# Editing a minibinder against an archaeal DUF3368 protein

The starting design is a 63-residue minibinder with three helices, set against a DUF3368 domain-containing protein from Archaea.

Target sequence: MIVSNSTPLIALSRINRLGLLKEYFTGIYIPREVYREVVEYGGDLAGAKEVKDAGWIKIGKTKDNLGVEILMRSVDRGEAEAIILGKENNADLLLIDDKEGREIAEGLGVKISGTLGVLLLAAKDNKINLKDSLDNLIASGFRLSKEEYDKLVRGAAEGHR

Starting binder: MARRFRVRSSSKFSPFEIKAAQKIAEFLFEAYLRSDDPEDRKEYARILESGDPEEYLKFWRRF

Structure prediction before any mutation:
Amino acid sequence: MIVSNSTPLIALSRINRLGLLKEYFTGIYIPREVYREVVEYGGDLAGAKEVKDAGWIKIGKTKDNLGVEILMRSVDRGEAEAIILGKENNADLLLIDDKEGREIAEGLGVKISGTLGVLLLAAKDNKINLKDSLDNLIASGFRLSKEEYDKLVRGAAEGHR
Amino acid sequence: MARRFRVRSSSKFSPFEIKAAQKIAEFLFEAYLRSDDPEDRKEYARILESGDPEEYLKFWRRF
């Protein structure tokens, strides 16, 4: 079971790469609040149509409502629900980009990755050019430090299109 | 050029996790060759010498 937060869905949709999640994962579960954030509140923004139309994205329900409320002291409801959904189901992976949310999830024993982790694997599988995808991601508003950008480009370099 | 660094087999990891670890090993080898930062080179070399799928996956999970 793979769980995702809103940010990886939106970020990949903005660069027309949401389909990478289908290629790597049989199915993705999102909490109801994440669906609401991306699809219902998203209107015509990137990710709204793509996630709504993705039959391979399923809604999961959280059971530990107290746990969600406790985490909301530190993160928003969508992140709190994604972390709790991952914990409750012993998810194989939670896709999450926000630093505080990632730290909380790791502290609960939930394995994480993010938008950049998906792109890194896709680049090493020759499905994308990593530099081009990172440049598009930055242009769409995704925050990436120069140090992290340089490290990713170095590891992806050599002999690729 | 040798593009394969050792990734120890283990039934503890899914086929996806082993494939991901192999791709991270390739990434780390290229990053090691191109990095001038001594601390980064030391970390990359340590992970590559380990051959441990868990060490490769821990590195990947940073992203």

All structures here are computed, and every verdict on binding comes from a prediction about the interface, not a measurement.

Binder helix 1 lays Phe16, Ala20, Ile24 and Phe27 along a largely hydrophobic surface around the target's Leu120 and Leu121. Salt bridges join binder Glu17, Lys23 and Asp40 to target Lys111, Asp125 and Lys151, respectively. The binder's C-terminal end, from Trp60 in helix 3 to Phe63, lies along the target stretch from Lys111 to Gly117, where a loop enters a helix.

Each round edits the best design so far, called the template.

## The C-terminal end and the face of helix 1

Round 1 makes R61D, which ranks far worse than the starting design. Binder Arg61 rests against target Lys111 and Ile112, and its backbone hydrogen-bonds to target Arg102. An aspartate might seem a better neighbour for the lysine than another positive charge, yet the variant cannot be placed reliably. The contacts do not explain why.

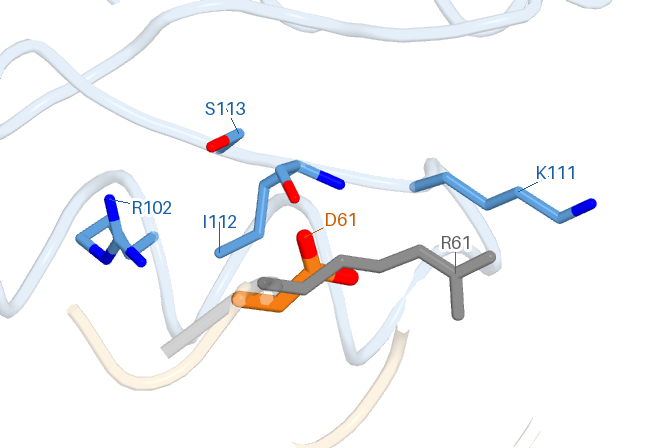
R61D overlaid on the template's pose, with the old side chain gray, the new one orange, and target Arg102, Lys111, Ile112 and Ser113 blue. In every panel, a dashed line is a polar contact in that particular model; only those that persist from model to model count as bonds in the text.

Round 2 tries F16V/I24R/F63E and is predicted to weaken binding greatly. In the template, binder Phe16 touches target Tyr24, Phe25 and Leu121, while binder Ile24 and Phe63 both meet target Leu120. The variant sits differently, and none of the new residues keeps a stable contact. Shrinking one hydrophobic side chain and charging two others probably spoils the fit to this nonpolar surface.

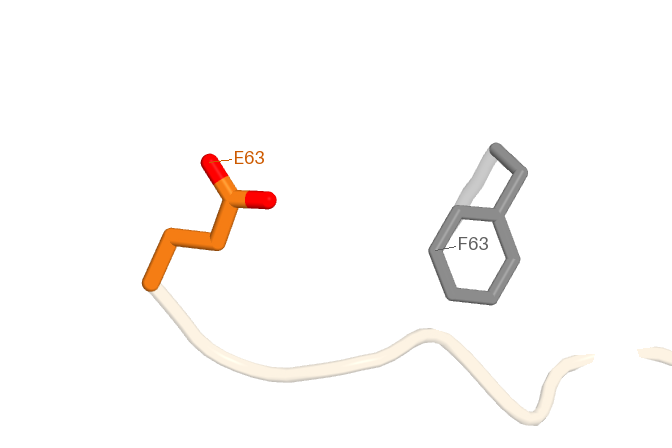
F63E, with the old binder overlaid on the new pose and no target residue near enough to draw.

In round 3, F63Y outperforms the template in silico and replaces it. The ring still lies against target Leu116, Leu120 and Leu152, and backbone hydrogen bonds to target Gly114 and Gly117 persist, though the one to Leu116 drops out. Where phenylalanine merely touches target Glu148, tyrosine hydrogen-bonds to it. Adding a hydroxyl while keeping the aromatic packing plausibly accounts for the gain.

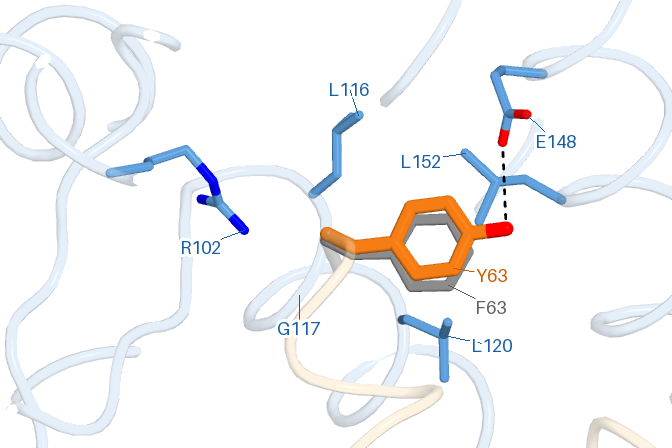
F63Y among target Arg102, Leu116, Gly117, Leu120, Glu148 and Leu152.

Round 4, F27E/R62Y, is expected to reduce affinity sharply. Binder Phe27 normally nestles among target Leu120, Lys124, Leu152 and Gly155, whereas binder Arg62 reaches target Arg102 through its backbone. The variant has no dependable pose. Burying a carboxylate beside leucines is the likelier problem, although the two edits are not separated.

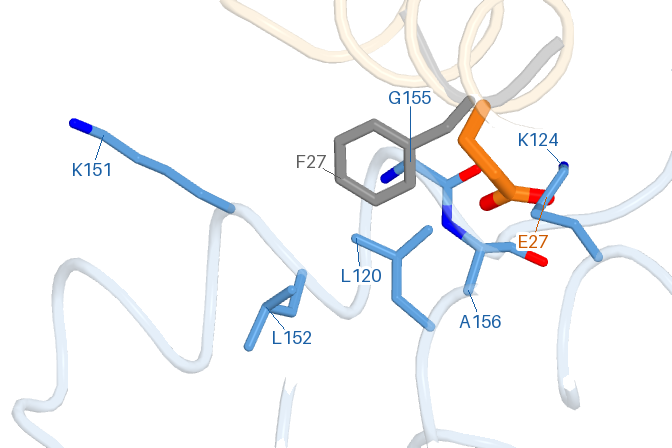
F27E overlaid on the template's pose, near target Leu120, Lys124, Leu152 and Gly155.

With K23N/Y63K, round 5 ranks far worse. The edits remove the lysine that pairs with target Asp125 and the ring that covers target Leu116, Leu120 and Leu152, and the prediction settles on no clear arrangement. Either loss could matter: asparagine cannot form a salt bridge, and lysine is a poor substitute for a flat aromatic surface.

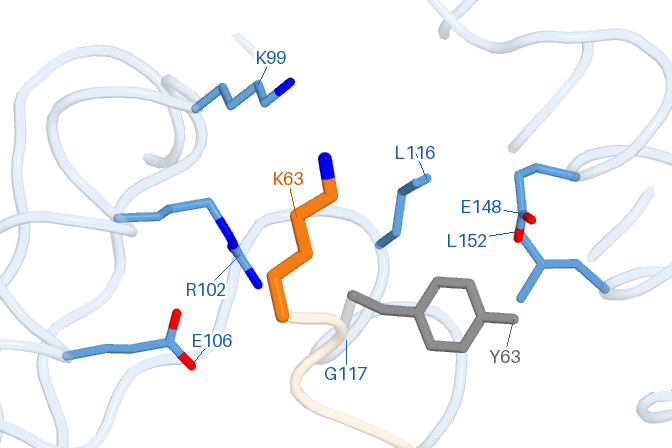
Y63K superimposed on the template's pose, with target Arg102, Leu116, Gly117, Glu148 and Leu152.

Round 6 introduces F27V/E30Q, which underperforms badly in silico. Binder Phe27 and Glu30 both lean on target Gly155 in the template, but the variant's placement is too uncertain to read. Glutamine keeps roughly the shape of glutamate, so suspicion falls on valine, which may be too short to span target Leu120 and Leu152 and is less comfortable in a helix.

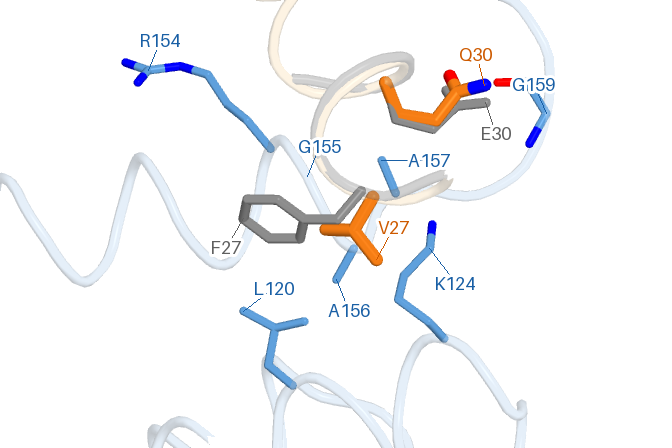
F27V/E30Q overlaid on the template's pose, beside target Leu120, Lys124, Arg154 and Gly155.

## The rim of the interface and the hydrophobic centre

Round 7 makes R34N/S61's counterpart edit pair, R34N/R61S, which is predicted to strengthen binding and becomes the template. Binder Arg34 contacts the target's tail from Arg154 to Arg161, while the shorter Asn34 keeps to Arg154 and hydrogen-bonds to its backbone. Binder Ser61 retains the contacts with target Arg102 and Ile112 without holding a positive charge beside target Lys111. Binder Tyr63 also regains its backbone bond to target Leu116. Relief of repulsion may help, but the credit belongs to the pair.

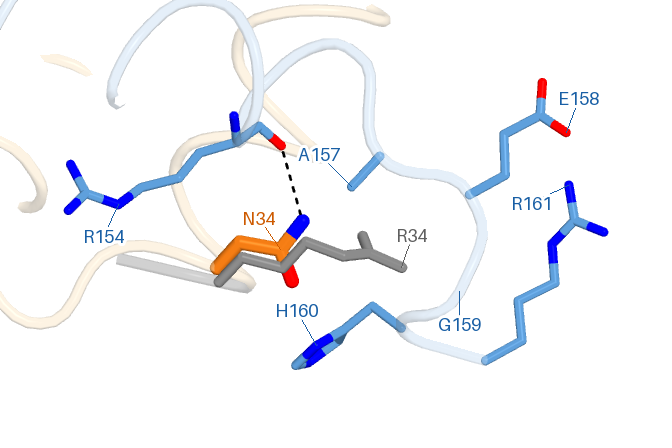
R34N beside target Arg154 and Ala157 through Arg161.

In round 8, F27T/W60F ranks far below the new template. Binder Trp60 lies against target Leu93, Ser113, Gly117 and Leu121 and donates a hydrogen bond to the Gly117 backbone, which a phenyl ring cannot do. Threonine meanwhile takes away the ring at binder position 27. With two packing sites altered and no trustworthy pose, the loss cannot be apportioned.

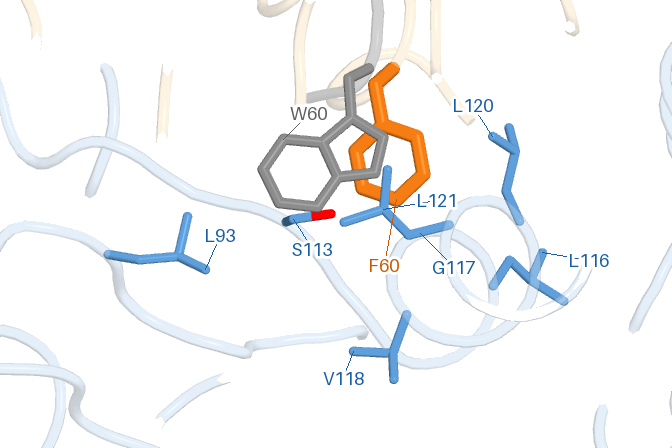
W60F superimposed on the template's pose, among target Leu93, Ser113, Gly117 and Leu121.

K23G, in round 9, is expected to reduce affinity. Binder Lys23 runs alongside target Lys124 and forms a salt bridge with Asp125, whereas glycine only grazes Lys124. The lost charge pair and packing are likely causes, and glycine's flexibility may also loosen helix 1.

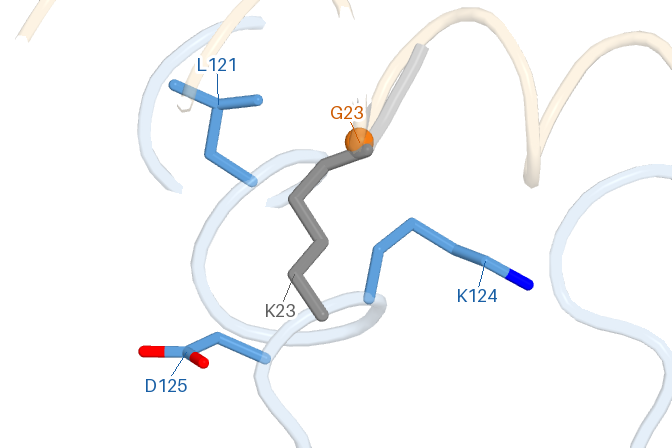
K23G with target Leu121, Lys124 and Asp125.

Round 10 combines R4K/F16Q/S35T and ranks much worse. Binder position 4 stays off the interface, and position 35 just brushes target Arg154 before and after. The visible change is at binder position 16, where glutamine loses the ring's contacts with target Tyr24, Phe25 and Leu121. This suggests that a polar amide suits the patch poorly, although F16Q is not tested alone.

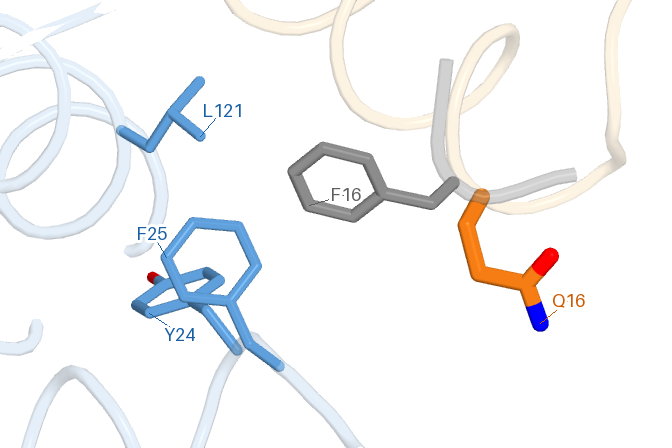
F16Q with target Tyr24, Phe25 and Leu121.

The E26I/E30H pair of round 11 underperforms the template in silico. Binder Ile26 sits more fully against target Lys124 than the glutamate does. Binder His30 keeps the contact with target Gly155, adds Ala157 and Glu158, and hydrogen-bonds to Lys124, while binder Asn34 gains a bond to the target's Ala157 backbone. These added contacts do not explain the result. Perhaps removing two negative charges near a lysine costs more than they return.

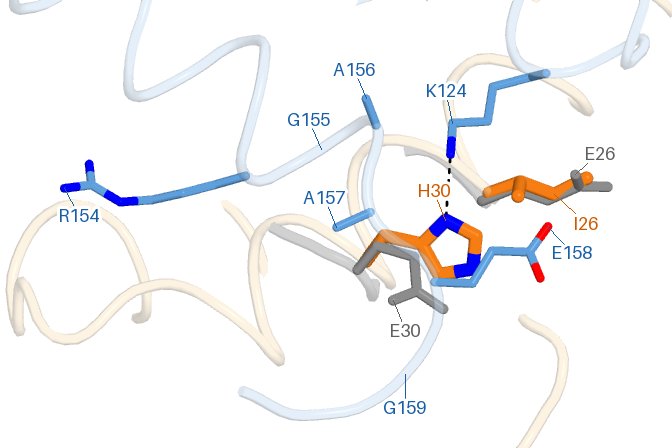
E26I/E30H near target Lys124, Gly155, Ala157 and Glu158.

## The target's loops and the neighbouring helices

Round 12 makes W60F/S61I, and binding is predicted to weaken substantially. Binder Phe60 keeps the tryptophan's packing partners but loses the hydrogen bond to target Gly117. Binder Ile61 makes the same contacts as serine, yet the adjacent Arg62 loses its backbone bond to target Arg102. The new ring, the branched isoleucine or both may be nudging the end of helix 3 out of position.

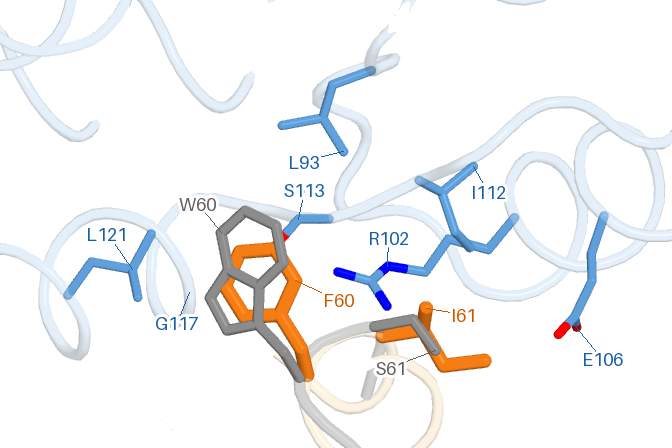
W60F/S61I with target Leu93, Arg102, Ile112, Ser113, Gly117 and Leu121.

In round 13, E17Q ranks about the same, so the template stays. The salt bridge to target Lys111 gives way to a hydrogen bond with the backbone of target Asp92, a residue that binder Ser14 now bonds to as well. Binder Phe16 picks up target Ile2 and Leu93, while it and binder Ala20 leave target Leu121. The gains and losses appear to cancel.

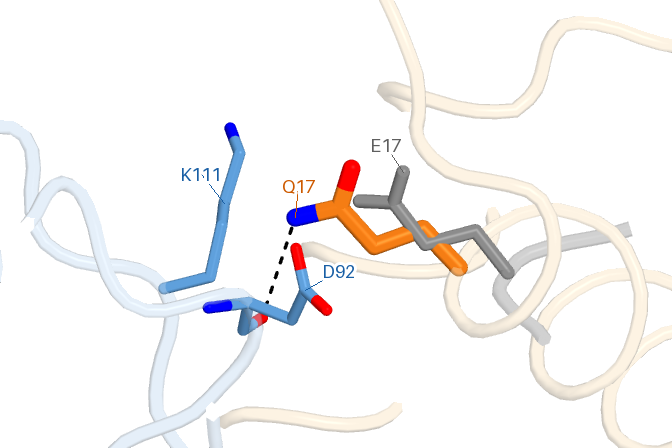
E17Q with target Asp92 and Lys111.

Round 14, S35R/Y63H, is expected to reduce affinity greatly. Binder Ser35 scarcely reaches target Arg154, but binder Tyr63 covers target Leu116, Leu120 and Leu152 and is held by backbone hydrogen bonds. No reliable complex emerges for the variant. Histidine may be too small and polar for the leucines, and the new arginine may be repelled by Arg154.

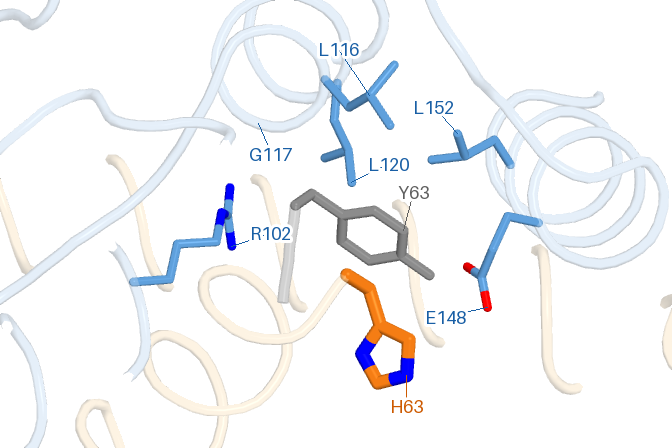
Y63H overlaid on the template's pose, among target Arg102, Leu116, Leu120, Glu148 and Leu152.

Round 15 combines E17Q/I24V/W60L, which outperforms the template in silico, and all three edits carry forward. Binder Gln17 and Ser14 again engage target Asp92, and binder Phe16 trades target Leu121 for Ile2 and Asp92. Binder Val24 only skims target Leu121, where isoleucine touches both Leu120 and Leu121. Binder Leu60 gives up target Leu93 and the hydrogen bond to Gly117, but still fits against Ser113, Gly117 and Leu121 and bonds to Ser113 through its own backbone.

Since E17Q alone is neutral, the gain presumably involves one or both of the smaller side chains, which may let the binder seat differently. The tryptophan's hydrogen bond is evidently dispensable here, so its loss is a doubtful explanation by itself for rounds 8 and 12.

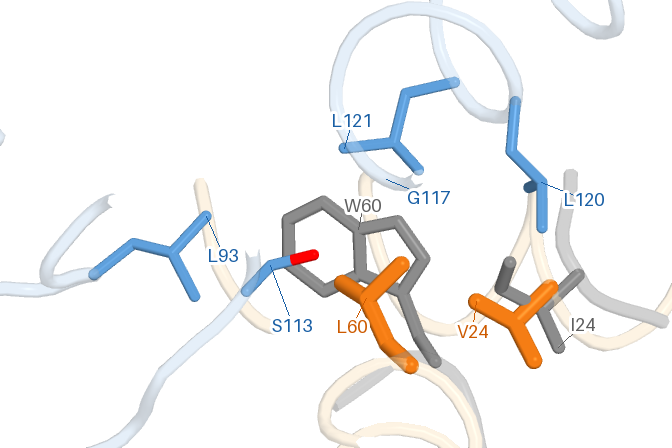
I24V/W60L with target Leu93, Ser113, Gly117, Leu120 and Leu121.

F27A, in round 16, ranks worse. Alanine still touches target Leu120, Lys124 and Gly155 but cannot reach Leu152, and binder Tyr63 loses its contact with Leu120. This single edit suggests that the Phe27 ring both fills space and supports nearby packing. The penalty is milder than in the rounds with glutamate, valine or threonine here, perhaps because alanine is uncharged and favors helices, though each of those rounds includes a second edit.

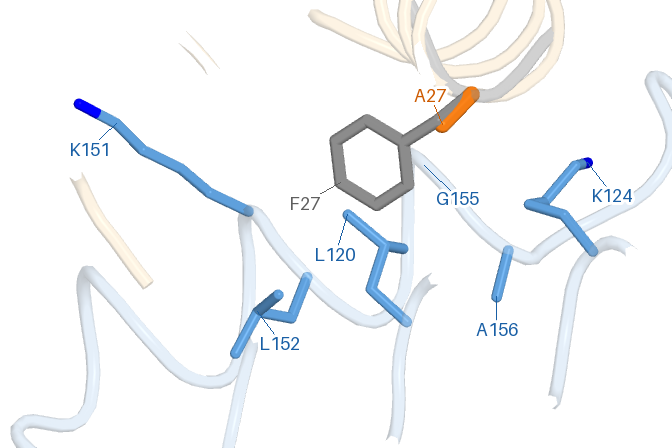
F27A among target Leu120, Lys124, Leu152 and Gly155.

Round 17 makes R62Q and leaves predicted binding essentially unchanged, so the template keeps Arg62. Both residues hydrogen-bond to target Arg102 through their backbone, which probably explains why this side-chain swap matters so little.

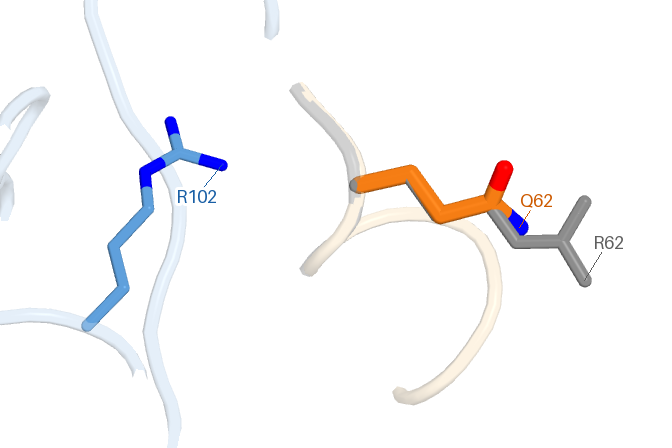
R62Q beside target Arg102.

## The interface as a whole

The best design is the template from round 15. It carries E17Q/I24V/R34N/W60L/R61S/F63Y, ranks far better than the start, and has a confidently predicted interface.

Final binder: MARRFRVRSSSKFSPFQIKAAQKVAEFLFEAYLNSDDPEDRKEYARILESGDPEEYLKFLSRY

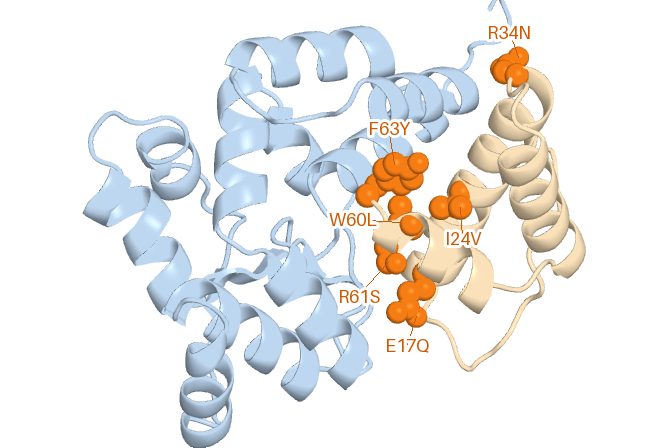
The final complex, with the target pale blue, the binder pale orange, and side chains that differ from the start as orange spheres.

The predictions favor aromatic side chains at binder positions 27 and 63, over the target surface around Leu120 and Leu152. Tyrosine is preferred at 63, although its hydrogen bond to target Glu148 is absent from the final model. They also appear to favor phenylalanine at binder position 16, against target Ile2, Phe25 and Leu93. Size is not rewarded everywhere, since binder Leu60 and Val24 do well together alongside Gln17.

At the binder's C-terminal end, the models favor a backbone able to hydrogen-bond with target Arg102, Ser113, Gly114, Leu116 and Gly117. A small polar serine suits binder position 61, where it also bonds to target Glu106, and position 62 accepts arginine or glutamine. Around the rim, the favored design keeps binder Lys23 paired with target Asp125 and binder Asn34 on target Arg154, while binder Asp40 and Glu54 form salt bridges with target Lys151 and Lys111.

The clearest things to avoid in the binder, each predicted from a single edit, are aspartate at 61, glycine at 23 and alanine at 27. Combined edits further argue against smaller or charged replacements for the rings at 16, 27 and 63, against phenylalanine at 60, and against replacing both glutamates near target Lys124.